Biochemist: The site on this DUF2190 family protein from a Chloroflexota bacterium mixes hydrophobic side chains, aspartates and an exposed strand edge. How does a minibinder cover the greasy parts while satisfying the polar groups?

The target: MAALSGQKTVTTAGTAEALGSVNVQGPLMVKALTTNTGLAYIGNDGAGDVASTNGLPLLAGDVVVFDWVGNLASIMVDVAVDGEGVAWIVLDL

The starting binder: DSEKEVKEIKKIYLEEKEEGKEALKKGEAVIKPVKINGKRYFPTFIMSNKKNPTLVMLVDKSKKYIEEAVKSVGIKKIKFDDKEYLQ

Backbone model:
Amino acid sequence: MAALSGQKTVTTAGTAEALGSVNVQGPLMVKALTTNTGLAYIGNDGAGDVASTNGLPLLAGDVVVFDWVGNLASIMVDVAVDGEGVAWIVLDL
Amino acid sequence: DSEKEVKEIKKIYLEEKEEGKEALKKGEAVIKPVKINGKRYFPTFIMSNKKNPTLVMLVDKSKKYIEEAVKSVGIKKIKFDDKEYLQ
Repeated sequence: MAALSGQKTVTTAGTAEALGSVNVQGPLMVKALTTNTGLAYIGNDGAGDVASTNGLPLLAGDVVVFDWVGNLASIMVDVAVDGEGVAWIVLDL
Repeated sequence: DSEKEVKEIKKIYLEEKEEGKEALKKGEAVIKPVKINGKRYFPTFIMSNKKNPTLVMLVDKSKKYIEEAVKSVGIKKIKFDDKEYLQ
């Protein structure tokens, strides 16, 4: 079975959006899109599924690995440039 | 993302997370650069609210950029360990 994956773009820079609505219950890789020209930011809204880059922004192609994510809705994404974003893939560690 | 990149990053996470966790207890980062598909990755473990640290892979950055980024999240001492990974 192919791994679950997707992309997320943020329409308006400065207005964070949830990464998605998929229930992952496992490890997750997130990569700033290679087409980005500005920074991407990944954080969380705190509610039990805590994952963040701890304030470390990502340039195009930079990657973060979270050891466990419940639902993608717990991860917030923002960008410096309208319409930029990230790709994500569920891992099997 | 290429299948090779994903596989190599998973391997790095599994092999290095315990050393990364121990270094973070001391406010330190040990960064062992690795080349994957022609790009130079700087694997960096940072603190998380969870049991295991989060791995950030900054790509094709200068060491100065890496040092500034990592210090901005509270890490006080950084060591680059190039020779152990470039054989």

Structural biologist: All structures and outcomes here are computed predictions, and real binding may differ. Initially, the binder's third strand pairs with target V63 and V65, while its first helix covers target M29, L91 and L93. Residues belong to the binder unless marked as the target's, and the parent is the best design so far.

Biochemist: The first step is I9W/N49Y/V56I. I9 rests on target M29 and V63, N49 grazes target V50, and V56 meets target L56. Can this variant out-bind the parent?

Structural biologist: No, it is predicted to fall far short. No reliable pose emerges, so contacts cannot explain why. Tryptophan may crowd the helix interface, but no edit is isolated.

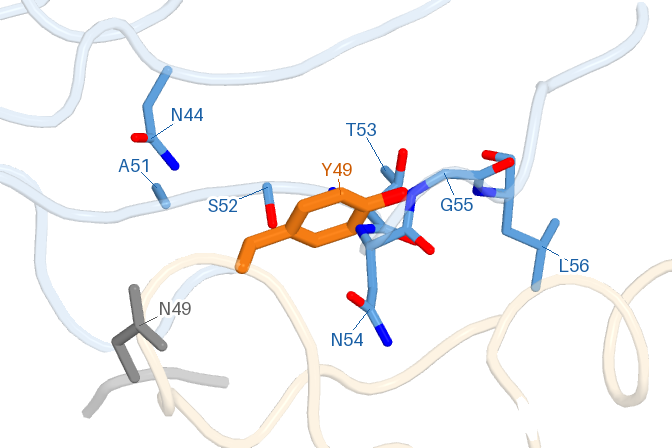
N49Y laid onto the parent's pose near target N44, T53 and L56, with the old side chain gray, the new orange and the target blue. Each close-up shows one of several predicted models, with close polar atoms joined by dashes; some don't hold up in repeat predictions, and the text doesn't count them.

Biochemist: In Y13H/V56I/Y65H, the original side chains touch target V65 and L93, target L56, and target L59, respectively. Is binding diminished?

Structural biologist: Yes, in the prediction. H13 touches target V65 and D67 but loses target L93, I56 makes only glancing contact, and H65 has no steady partner. The smaller, more polar rings probably cover the leucines poorly.

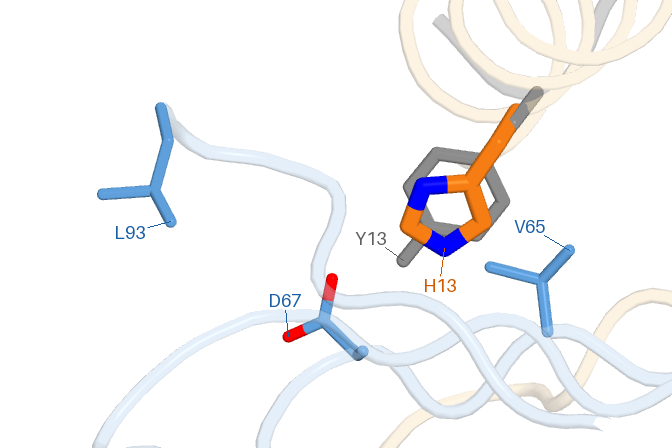
Y13H with target V65, D67 and L93.

Biochemist: S48L/D60M changes residues in the second and third strands that lack steady target contact. Is binding preserved, improved or reduced?

Structural biologist: Predicted binding improves, making this the parent. L48 lies against target N44 and L56, and M60 against target D62. The pose shifts: the L55 backbone now pairs with target D67, and T54 hydrogen-bonds to target N44. The larger nonpolar side chains plausibly bury more surface.

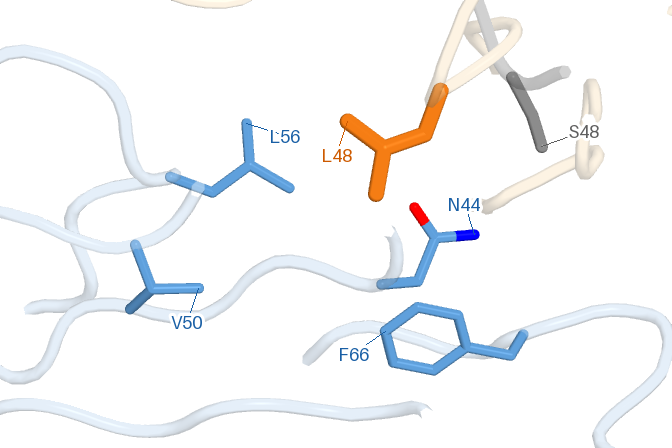
S48L with target N44, V50, L56 and F66.

Biochemist: E3 is off the interface, while L58 now sits against target V64. What's the verdict on E3Q/L58P?

Structural biologist: Unfavourable, with much weaker binding expected. Q3 stays clear of the target, and P58 only brushes target D62. Proline lacks an amide hydrogen and probably distorts the pairing strand.

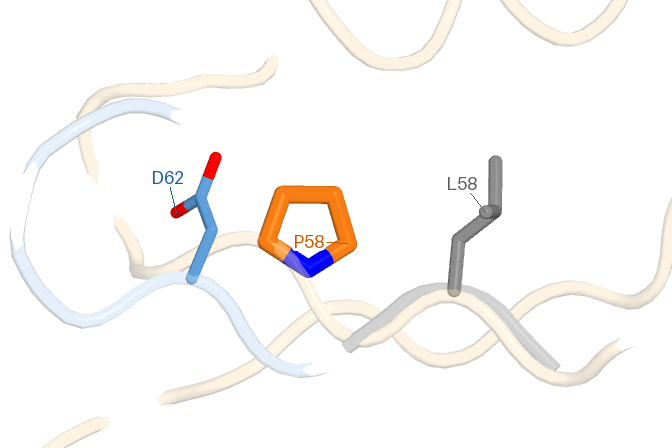
L58P near target D62, with the old binder laid onto the new pose.

Biochemist: K10 touches target L93 and bonds to the backbone of target D92; loop residue K61 hydrogen-bonds to target A60 and D62. Is binding lower or higher after K10L/K61F?

Structural biologist: Far lower, as modelled. L10 contacts target L91 and L93, F61 merely grazes target D62, and those hydrogen bonds disappear. A greasy ring may suit that acidic turn poorly, though either edit could contribute.

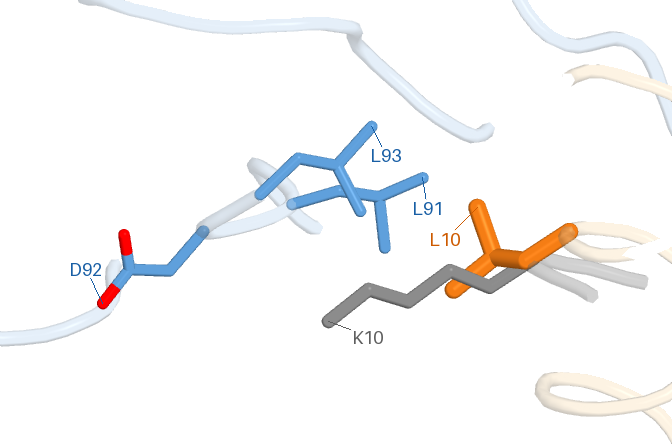
K10L with target L91, D92 and L93.

Biochemist: E5 forms a salt bridge with target K31, Y13 covers target V65 and L93 while bonding to target D67, and I46 skims target L56. What is expected of E5D/Y13E/I46L?

Structural biologist: Binding is likely much impaired. D5 and E13 lose steady contact, K10 and L14 leave target L93, and L46 still only skims. Aspartate may be too short for the bridge, while glutamate replaces an aromatic surface with negative charge near an acid.

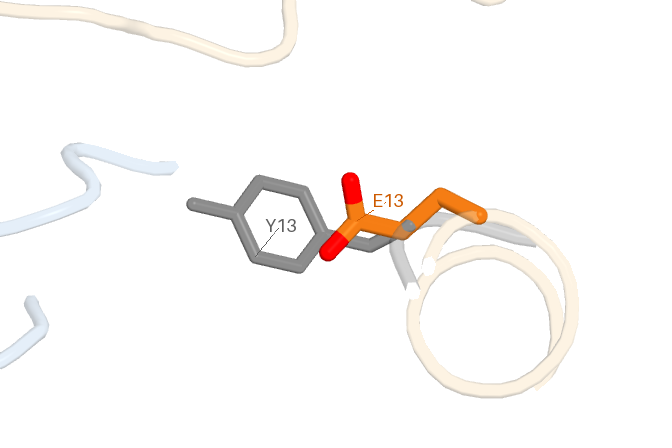
Y13E, with the old binder laid onto the new pose and no target residue close enough to draw.

Biochemist: Next is N49L/V59T/K61V. N49 hydrogen-bonds to target D45, V59 pairs with target V63, and K61 bonds to target A60 and D62. Can it beat the parent?

Structural biologist: No, its computed binding is far weaker. T59 keeps the pairing, but L49 loses target D45 and V61 loses target A60. Hydrophobic side chains seem ill matched to these polar loop contacts.

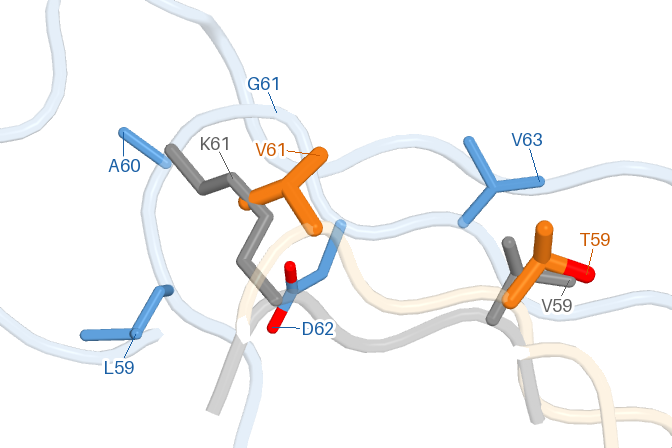
K61V and V59T with target L59 through V63.

Biochemist: L58 meets target V64, K61 holds that same turn, and Y65, on the second helix, covers target L39 and L59. Does L58I/K61N/Y65E diminish binding?

Structural biologist: No, predicted binding is about the same, and the parent stays. I58 and N61 make light contacts, and E65 retains target L59 despite the like charge of target D62 nearby. New hydrogen bonds from N49 and N52 to target N44 and D45 may compensate.

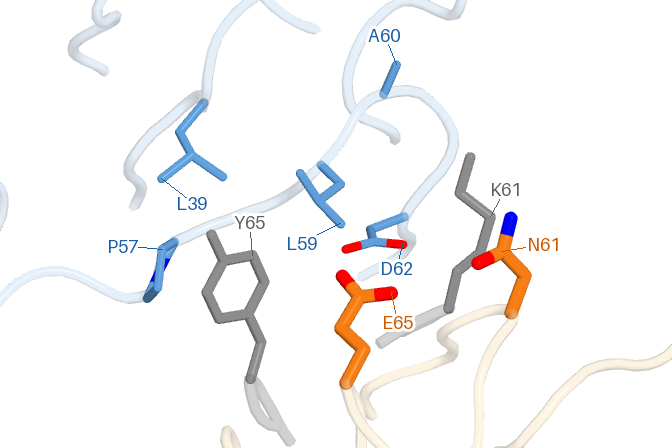
Y65E and K61N with target L39, L59, A60 and D62.

Biochemist: With E3 free, N49 bonded to target D45 and V59 paired with target V63, does E3M/N49R/V59Y preserve, improve or reduce binding?

Structural biologist: It reduces modelled binding. M3 has no steady contact, Y59 keeps the pairing, and R49 leans on target N44 without bonding to target D45. Losing that bond may matter; an opposite charge nearby does not guarantee a salt bridge.

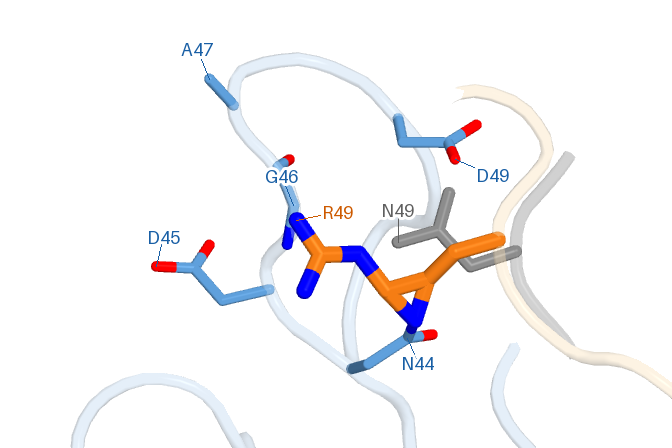
N49R with target N44, D45 and D49.

Biochemist: What about N49P/L55S? N49 holds target D45, and L55 both rests against target D67 and pairs with its backbone.

Structural biologist: The prediction is strongly unfavourable. Both replacements make only faint contact, and the bond from T54 to target N44 goes. Proline may constrain the loop, while serine may support the strand less well than a larger residue.

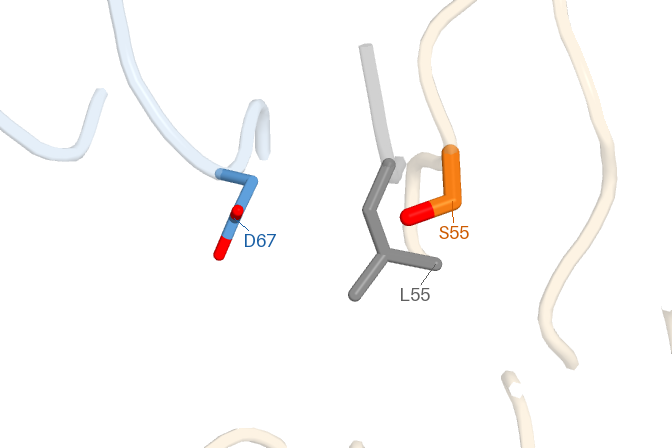
L55S with target D67.

Biochemist: V6 touches target M29, whereas E8 and terminal Q87 have no steady partners. Is binding lower or higher after V6I/E8L/Q87N?

Structural biologist: Higher, by prediction, so all three edits enter the parent. I6 still meets target M29, and L8 and N87 stay off the interface. Elsewhere, L58 reaches target L56, M60 reaches target L58, and K61 forms a salt bridge with target D62. Isoleucine may fill the space better, but indirect effects are also possible.

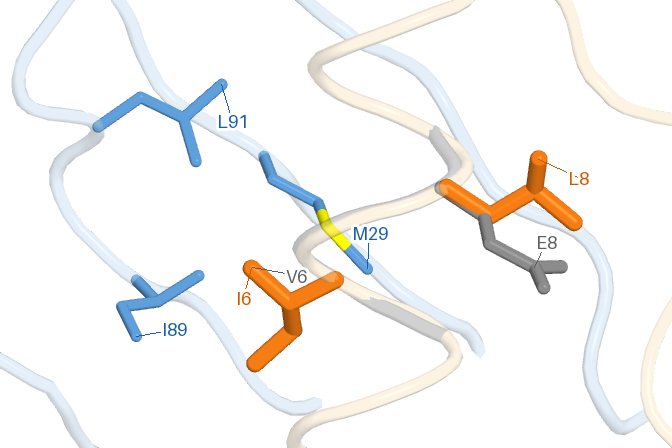
V6I and E8L with target M29, I89 and L91.

Biochemist: N49 now bonds to target N44 and D45, and Y65 covers target L39, P57 and L59. How should N49G/Y65L compare?

Structural biologist: Likely comparable, so the parent stands. The backbone from L48 to K51 hydrogen-bonds to target N44 and D45, but L65 keeps only target L59. A better loop fit may offset the lost aromatic coverage.

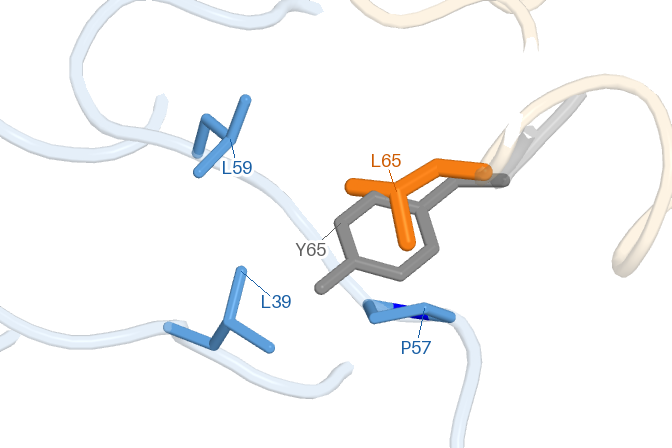
Y65L with target L39, P57 and L59.

Biochemist: I12L/P43S/N49G replaces that same asparagine, plus two residues without steady target contact. Can it out-bind the parent?

Structural biologist: Yes, it is predicted to, and it becomes the parent. L12 and S43 remain off the interface, while the loop backbone again bonds to target N44 and D45, this time with Y65 retained. Glycine's flexibility probably permits that fit, although the other edits may share the credit.

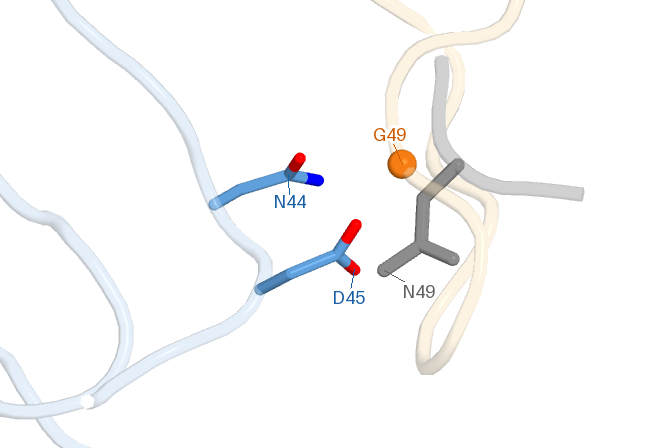
N49G with target N44 and D45.

Biochemist: I6 contacts target M29, and V59 pairs with target V63. Is binding diminished by I6L/V59K?

Structural biologist: No, it ties in the prediction, and the parent is kept. L6 moves to target I89, and K59 preserves the pairing. That bond uses the backbone, which probably explains why it survives such different side chains.

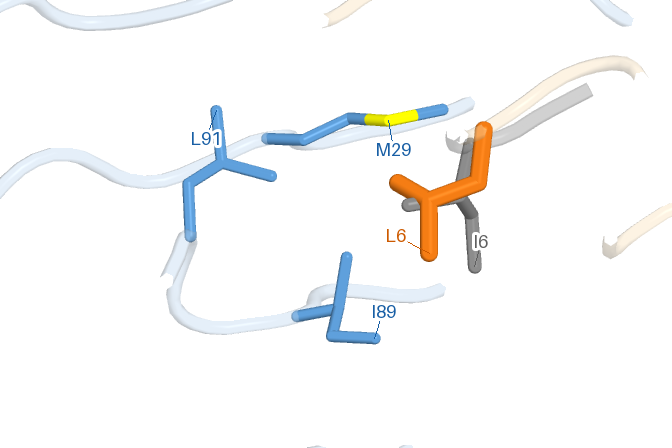
I6L with target M29, I89 and L91.

Biochemist: K10 lies along target L91 and L93 and bonds to target D92, while L55 pairs with target D67. Is binding preserved, improved or reduced following K10A/L55Q?

Structural biologist: Preserved, as computed, with no change of parent. A10 touches only target L91, and Q55 keeps the backbone bond. The lysine's hydrogen bond therefore looks dispensable here.

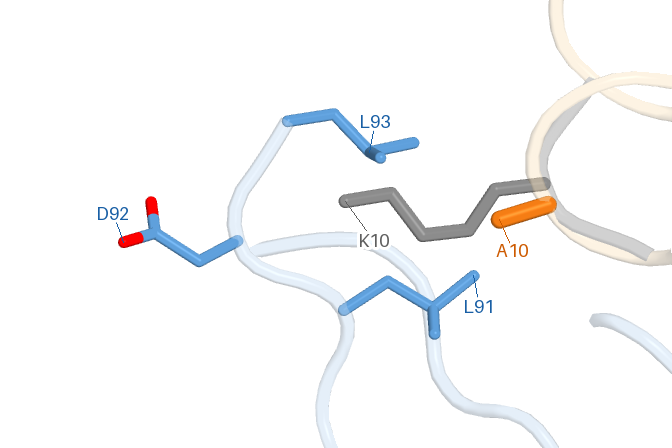
K10A with target L91, D92 and L93.

Biochemist: Y13 contacts target V65, D67 and L93, L55 pairs with target D67, and Y65 covers target L39 and L59. What's the verdict on Y13W/L55H/Y65F?

Structural biologist: Neutral: expected binding is essentially unchanged, and the parent remains. W13 adds target P27 and L91, H55 keeps the pairing, and F65 adds target P57 and L58. However, E5, K10 and L14 each lose some packing, perhaps cancelling the gains.

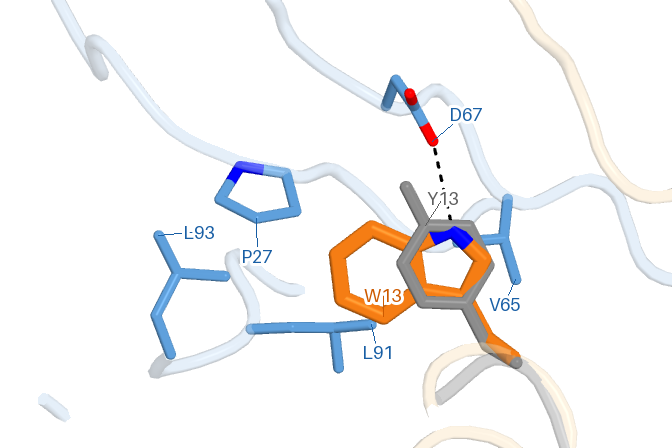
Y13W with target P27, V65, D67, L91 and L93.

Biochemist: Which design comes out best overall?

Structural biologist: The one carrying V6I/E8L/I12L/P43S/S48L/N49G/D60M/Q87N. Its interface is confidently modelled, and its predicted binding is far better than the starting binder's.

Its sequence: DSEKEIKLIKKLYLEEKEEGKEALKKGEAVIKPVKINGKRYFSTFIMLGKKNPTLVMLVMKSKKYIEEAVKSVGIKKIKFDDKEYLN

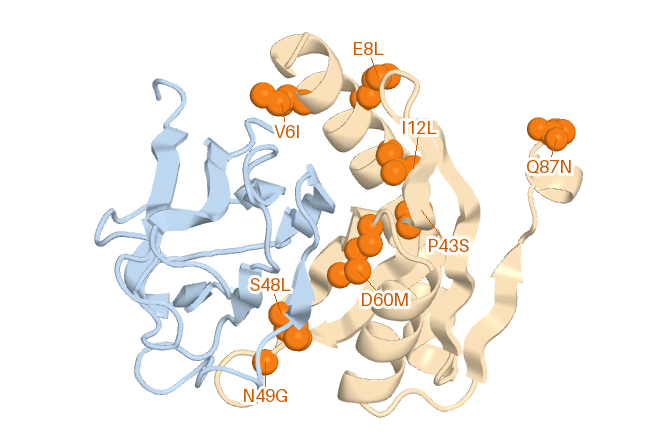
The final complex, with the target pale blue, the binder pale orange and side chains that differ from the start as orange spheres.

Biochemist: So what does this target want from a binder?

Structural biologist: The predictions favour a strand whose positions 55, 57 and 59 pair with the backbone of target D67, V65 and V63. Side chains at 55 and 59 can vary if that pairing survives. Beside it, they favour a helix with aliphatic residues at 6 and 9 over target M29, a large aromatic at 13 over target V65 and L93, and E5 and K17 opposite target K31 and D67.

The preferred design also has nonpolar side chains at 48 and 60, and glycine at 49 in a loop offering its backbone to target N44 and D45. Position 61 seems best kept polar, and an aromatic at 65 covers target L39 and L59, though it is not essential.

They argue against proline in the pairing strand or adjoining loop, serine at 55, tryptophan at 9, histidine or glutamate at 13, and greasy residues at 49 or 61. Those edits all come in combinations, so each warning remains an inference.